Client: The target is an FDX-ACB domain-containing protein from Bacteroidota, and the binder is a nanobody.

Target sequence: MQRDISFWVNGFVENQEGLWIEHNDFCEIVRELGGDLIESVSVIDRFQKQYKVSLAYRIIYRSNDRTLLNDEINQIQENIRSQISDRFNIELR

Starting nanobody: QVQLQESGGGLVQPGSSLRLSCAASGFPFSYYPMHWVRQAPGKGPEWVSIITWNGRHVNYATSVKGRFSISRDNPSKTLYLQMNSLRPEDSAVYYCARKIPGVPGFPGDLGKLYRGQGTQVTVSS

A model of the two together, with the target as the first chain:
């Protein structure tokens, strides 16, 4: 199952690899909240307007043991959205 | 309720150092990036610095880069600003700040931030 999350980043800074300087911290939070269900976390879009940068991340949910339910994944995704809006200097889209 | 209390300001000569502190309470301090913002008399607010929630990354306004150092101690819920090589143009009220959730966050817009009462820094001969 796939869910995207996009947001504006205030004061965007790149790391050595050209990603958002907080990219690794963002991925850590997502994996902490989604546990073993998180197959991948990747940036899929980057867009600059004025002095802000917008990022879109794609989260792939998977279980080897069971079929995932939409309600279950939606709860995890909403918790992720809530946590990242507090943890980072961003504005959810 | 979010409470921030700045301290450590004073009157100093050019070239001096000061260390500002900010005691935070009423929110989970270690969840949030924190900012320093300053405002000189008759001027708009100026963003100074940000530190990430875990302290791993910092950034500064060009005017203070290389002279100021932001840090935090999450166990004691305290934010710091070490100010070295102070200049008369650094004179301002300094505010410790956190973003208000759901409000677009311009670092220099004090109405978009939780902040304390500020601490006065005056650099004068």
């Amino acid at each position: 199952m796939q869910r995207d999350i996009s947001f504006w980043v205030n004061g965007f800074v790149e790391n050595q690899e050209g990603l958002w300087i907080e990219h690794n911290d963002f991925c850590e939070i997502v994996r902490e909240l989604g546990g073993d269900l998180i197959e991948s976390v990747s940036v899929i879009d980057r867009f600059q307007k004025q002095y802000k940068v917008s990022l879109a991340y794609r989260i792939i949910y998977r279980s080897n043991d069971r079929t995932l339910l939409n309600d279950e994944i939606n709860q995890i995704q909403e918790n992720i959205r809530s946590q990242i809006s507090d943890r980072f200097n961003i504005e959810l889209r | 309720q979010v409470q921030l209390q700045e301290s450590g300001g004073g009157l100093v000569q050019p070239g001096s150092s000061l260390r500002l502190s900010c005691a935070a309470s009423g929110f989970p301090f270690s969840y949030y990036p924190m900012h320093w913002v300053r405002q000189a008399p008759g001027k708009g607010p100026e963003w100074v610095s940000i530190i990430t929630w875990n302290g791993r990354h910092v950034n500064y306004a060009t005017s203070v880069k290389g002279r100021f150092s932001i840090s935090r101690d999450n166990p004691s819920k305290t934010l710091y600003l070490q100010m070295n090589s102070l200049r008369p143009e650094d004179s301002a009220v300094y505010y410790c700040a956190r973003k208000i959730p759901g409000v677009p966050g311009f670092p220099g817009d004090l109405g978009k931030l939780y902040r304390g009462q500020g601490t006065q820094v005056t650099v004068s001969s």

Where is the site?

Consultant: It spans helices bearing the target's Asp25, Glu28, Asp86 and Arg87, with adjoining loops and a strand. Numbering is sequential along each chain and follows no antibody scheme. All structures and outcomes here are computed, with no experiment behind them. Each round modifies the template, meaning the best design so far.

Client: What is the impact of P33D with R56I?

Consultant: Predicted binding strength decreases sharply. In the template, CDR1's Pro33 rests against the target's Arg87, Phe88 and Asn89, while CDR2's Arg56 forms salt bridges with its Asp25 and Glu28. Isoleucine cannot pair with those acids, and aspartate brings charge to a packing position. The variant has no reliable placement, and either replacement could be responsible.

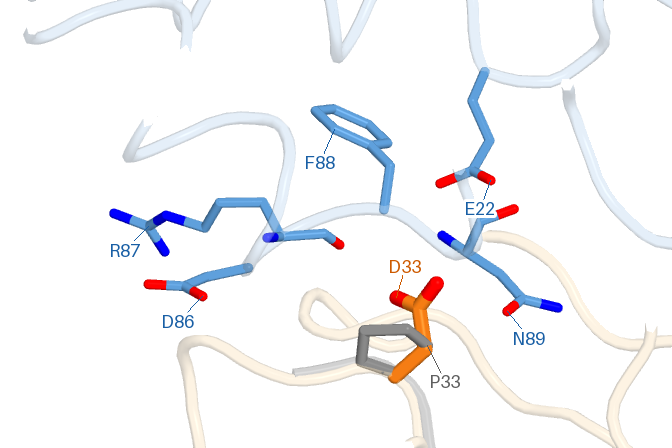
P33D overlaid on the template's pose near target Arg87, Phe88 and Asn89, with the old side chain gray, the new one orange and target residues blue. These views use one predicted model apiece and draw its polar contacts as dashes; the text follows the consensus of the predictions, so the two can differ.

Client: Does the Y32M and P33N variant lose or gain affinity?

Consultant: It loses a great deal of predicted affinity. These CDR1 replacements remove both the proline and the Tyr32 ring that lies against the target's Asp86. No dependable complex emerges to show new contacts.

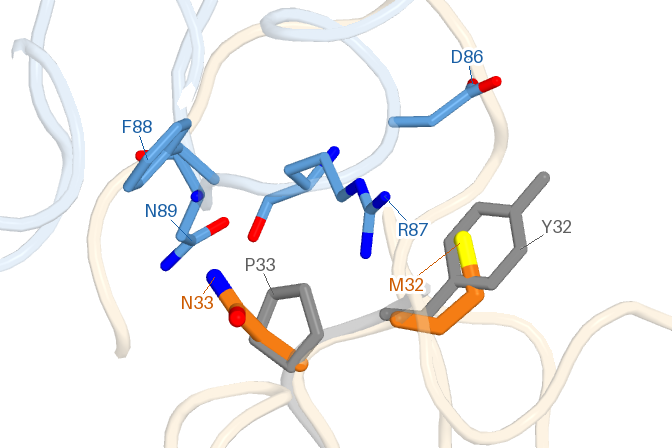
Y32M and P33N overlaid on the template's pose, with target Asp86 through Asn89.

Client: Is the binder improved by P33L with F106D?

Consultant: It appears not; modelled binding is far worse, and the docking is uncertain. Leucine may be too bulky for the proline's place. CDR3's Phe106 only grazes the target's Lys52, though its share of the loss cannot be separated.

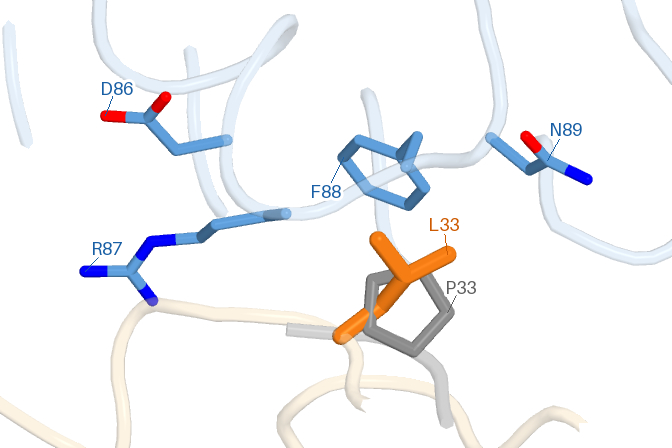
P33L beside target Asp86 through Asn89.

Client: Which direction does binding move with T52Y and H57I?

Consultant: Steeply downward in the prediction, with no trustworthy pose. In the template's CDR2, Thr52 touches the target's Glu22, and His57 hydrogen-bonds to the backbone of target Ile21. Tyrosine may crowd the first contact, and an isoleucine side chain cannot make the second.

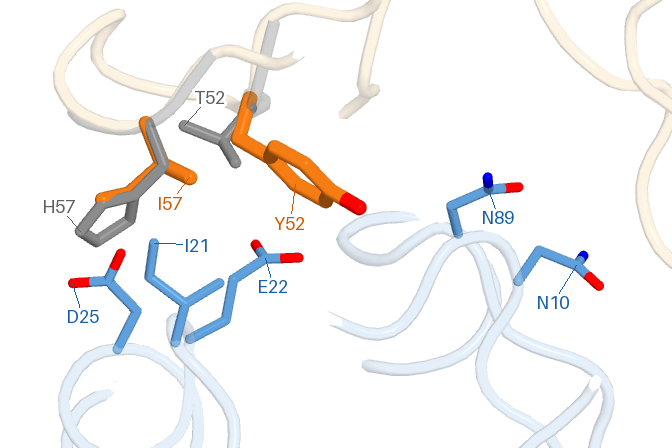
T52Y and H57I overlaid on the template's pose, with target Ile21, Glu22 and Asp25.

Client: Is P33G alone expected to enhance or reduce affinity?

Consultant: It is expected to reduce it greatly. Losing this proline is enough to leave the binder without a convincing placement. Its ring probably both stiffens CDR1 and supplies packing surface, and glycine does neither.

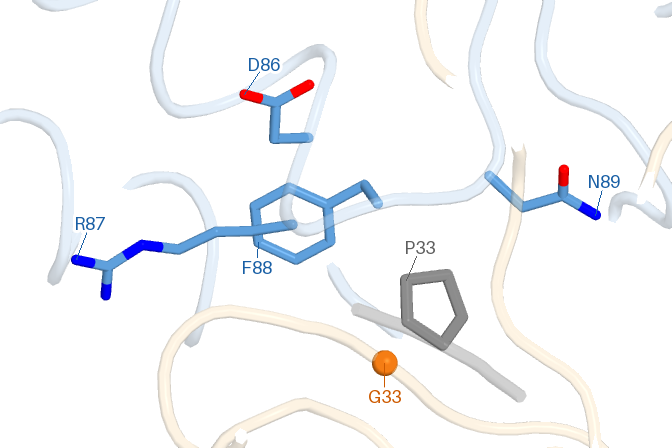
P33G beside target Asp86 through Asn89.

Client: What does G105V do to binding strength?

Consultant: Predicted strength increases, so this becomes the template. The backbone hydrogen bond at this CDR3 position moves from the target's Glu91 to its Asn89. The binder's Pro104 now nestles against target Asn89 and Ile90, and its Lys99 gains a bond to the backbone of target Ser85. Valine is less flexible than glycine and may favor a better-fitting loop shape.

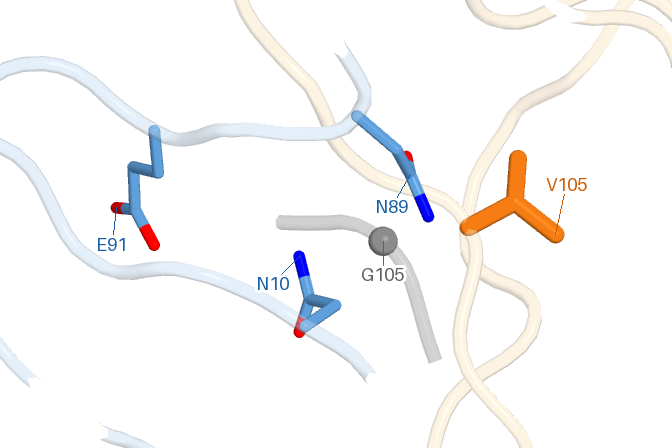
G105V with target Asn10, Asn89 and Glu91.

Client: Does H57L lose or gain affinity against that template?

Consultant: It loses predicted affinity. Leucine lies against the target's Ile21 and Glu22 but lacks histidine's hydrogen bond to the Ile21 backbone. Elsewhere, binder Arg56 loses its bridge to target Glu28 and binder Tyr31 its backbone bond to target Arg87, although binder Tyr32 gains a bond to target Asp86. Histidine's polar contact may help seat CDR2.

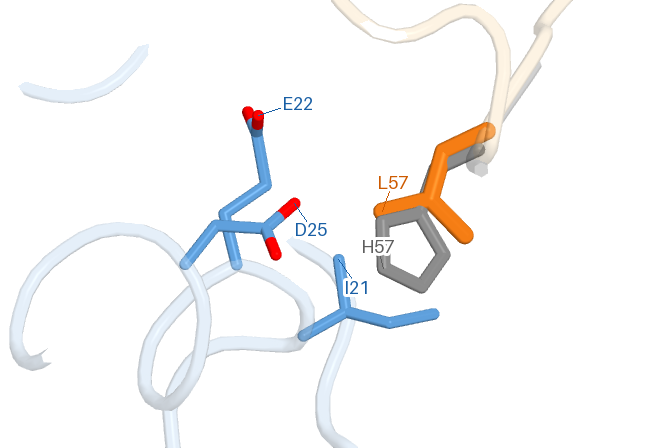
H57L with target Ile21, Glu22 and Asp25.

Client: Do P101S and F106D improve the binder?

Consultant: It appears so in the prediction, and both CDR3 replacements carry forward. Pro101 hardly reaches the target's Asp86, whereas serine, with its small hydroxyl side chain, hydrogen-bonds to it. Asp106 gives up most of phenylalanine's contact with target Asn10. The new bond is a plausible cause, but this round does not isolate it.

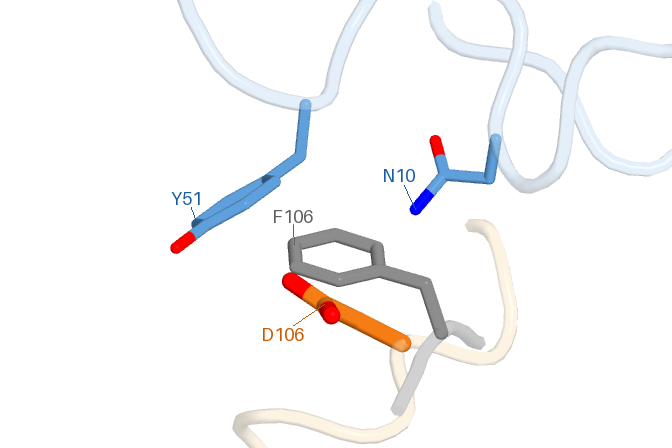
F106D with target Asn10 and Tyr51.

Client: Which way does binding move with Y31R and R56S?

Consultant: Downward, as modelled. Binder Arg31 leans on the target's Asp86 and Arg87 but lacks Tyr31's backbone bond to Arg87. Binder Ser56 offers a hydrogen bond to target Asp25 in place of arginine's salt bridges, probably a poor trade beside an acidic patch.

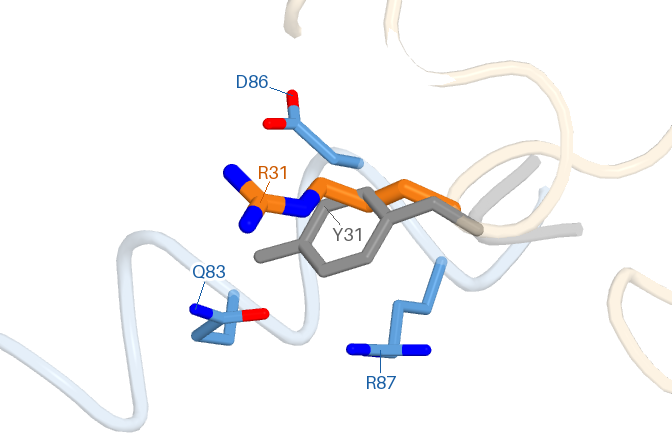
Y31R with target Gln83, Asp86 and Arg87.

Client: Should P33S with R56K enhance or reduce affinity?

Consultant: A large reduction is expected. Proline's packing and arginine's salt bridges vanish, neither new residue holds a lasting contact, and binder Ile50 leaves target Asn89. Lysine keeps the positive charge, but with the proline also gone, it cannot be judged separately.

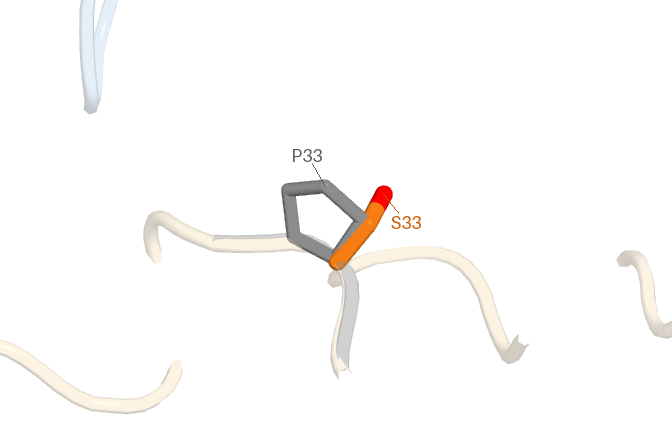
P33S, with the template binder overlaid on the variant's pose.

Client: How do R56F and S101E affect binding strength?

Consultant: Computed strength falls steeply, and no credible pose remains. Phenylalanine cannot form the salt bridges to the target's Asp25 and Glu28. Glutamate replaces the hydrogen-bond donor facing target Asp86 with a like charge, which probably repels it.

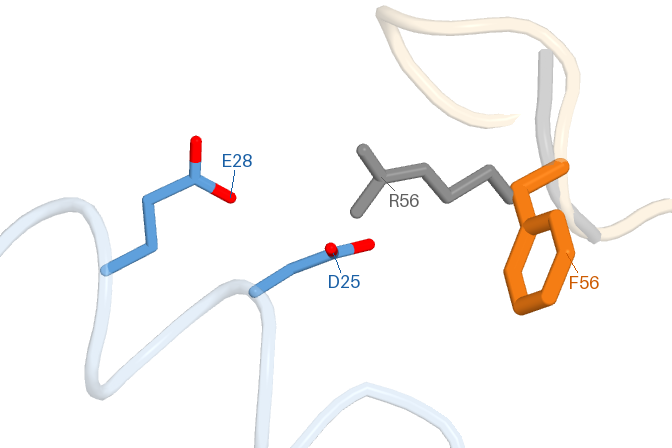
R56F overlaid on the template's pose, with target Asp25 and Glu28.

Client: Does G102E gain affinity or lose it?

Consultant: It loses heavily in the prediction. CDR3's Gly102 only brushes the target's Ser85, Asp86 and Ile90, and the variant cannot be placed reliably, so contacts explain little. Glutamate may lack room, repel Asp86 or disturb a turn that needs glycine.

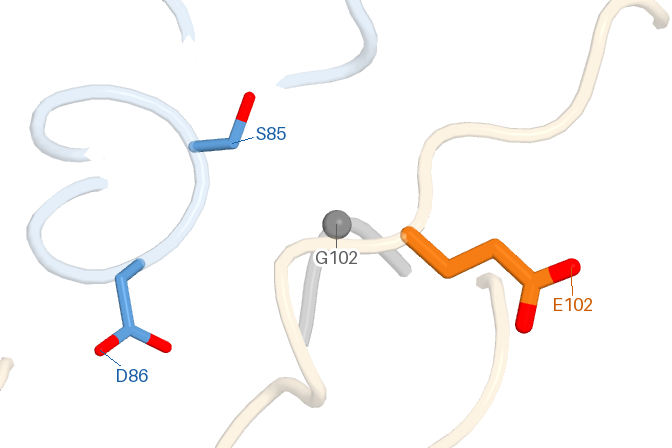
G102E with target Ser85 and Asp86.

Client: Is T52V with S101R an improvement?

Consultant: It appears not; predicted binding worsens. Binder Val52 touches target Glu22 as threonine does. Binder Arg101 exchanges serine's hydrogen bond for packing and a salt bridge with target Asp86, plus a bond to target Ser82. These contacts look favorable and do not explain the decline.

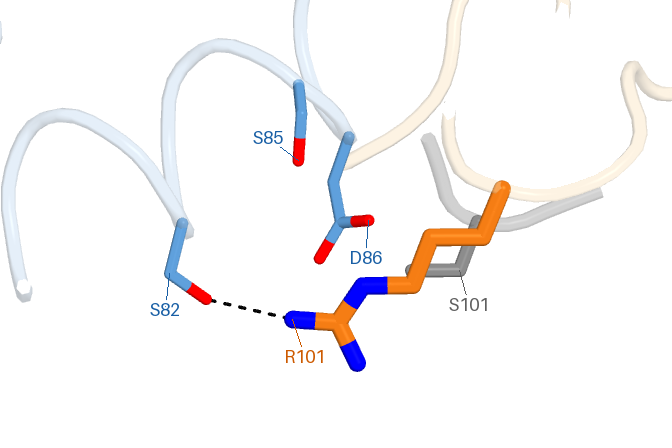
S101R with target Ser82, Ser85 and Asp86.

Client: Where does binding go with Y31F and Y32D?

Consultant: Far downward, by prediction. Binder Phe31 still meets target Arg87 but loses the backbone bond, and binder Lys99 loses its bond to the backbone of target Phe88. Unlike tyrosine, binder Asp32 scarcely reaches target Asp86, perhaps because the two acids repel.

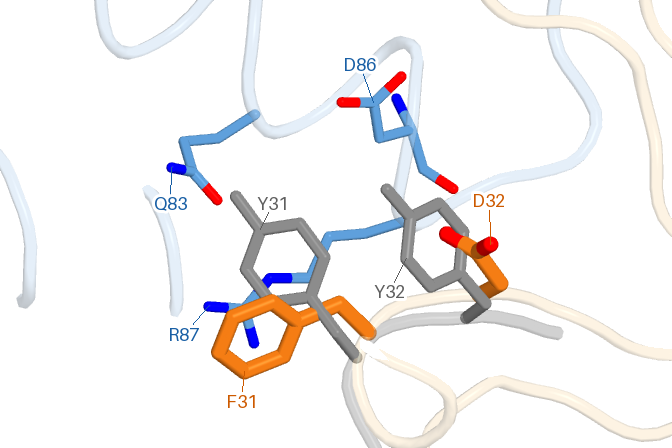
Y31F and Y32D with target Gln83, Asp86 and Arg87.

Client: Are Y31H and G111S expected to be enhancing or reducing?

Consultant: They are expected to enhance affinity, and both join the template. Binder His31 stays against target Arg87 without the backbone bond, while CDR3's position 111 has no stable target contact before or after. Elsewhere, binder Asp106 now touches and hydrogen-bonds to target Tyr51. That suggests an indirect adjustment of CDR3, attributable to neither replacement alone.

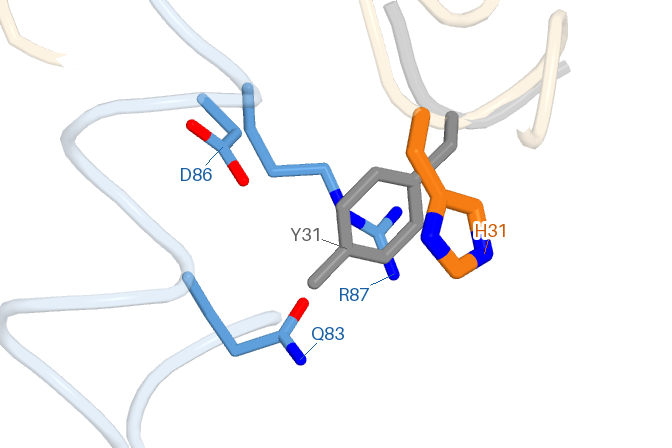
Y31H with target Gln83, Asp86 and Arg87.

Client: What is the impact of P33A with D106Y?

Consultant: Predicted binding strength drops greatly. Binder Ala33 merely skims the target's Asp86 and Arg87, where proline sits against Arg87 and Phe88. Binder Tyr106 trades target Tyr51 for Asn10, Lys52 and a hydrogen bond to Glu91. CDR2 gains some packing, but the binder's Lys99 and Pro104 lose contacts. The missing proline is the likelier cause, given P33G.

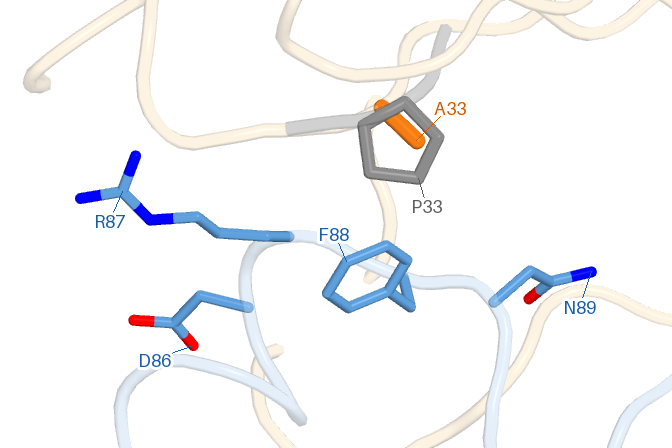
P33A beside target Asp86 through Asn89.

Client: Which design ranks highest overall?

Consultant: The one carrying Y31H, P101S, G105V, F106D and G111S. Its predicted binding is far better than the start's, and its interface is modelled with confidence.

Its sequence: QVQLQESGGGLVQPGSSLRLSCAASGFPFSHYPMHWVRQAPGKGPEWVSIITWNGRHVNYATSVKGRFSISRDNPSKTLYLQMNSLRPEDSAVYYCARKISGVPVDPGDLSKLYRGQGTQVTVSS

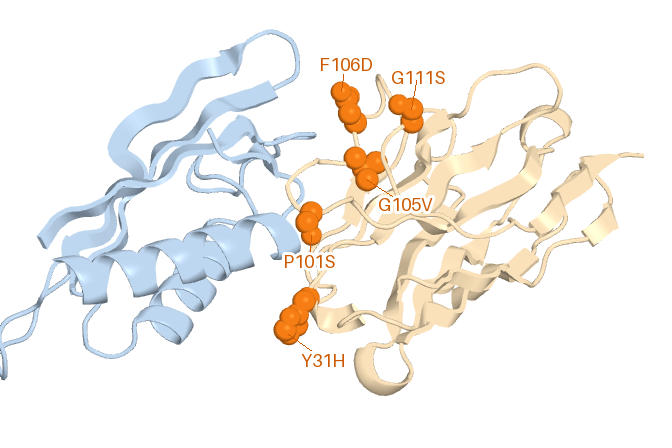
The whole final complex, with the target pale blue, the binder pale orange and side chains that differ from the start as orange spheres.

Client: What does this target want from a binder?

Consultant: In CDR1, the predictions favor Pro33 against the target's Arg87 and Phe88, with the rings of His31 and Tyr32 on target Arg87 and Asp86. In CDR2, they favor positively charged Arg56 facing target Asp25 and Glu28, and His57 bonding to the backbone of target Ile21. The binder's Trp53 and Asn54 also make contacts, but no round varies them.

In CDR3, they favor Val105 over glycine, with Lys99 bonding to the target's backbone and Pro104 packed alongside. Small polar Ser101, facing target Asp86, is favored together with Asp106, near target Tyr51.

The clearest things to avoid in the binder are losing Pro33, glutamate at 102 and leucine at 57. Paired replacements also argue, less directly, against removing Arg56 or placing acids opposite the target's Asp86.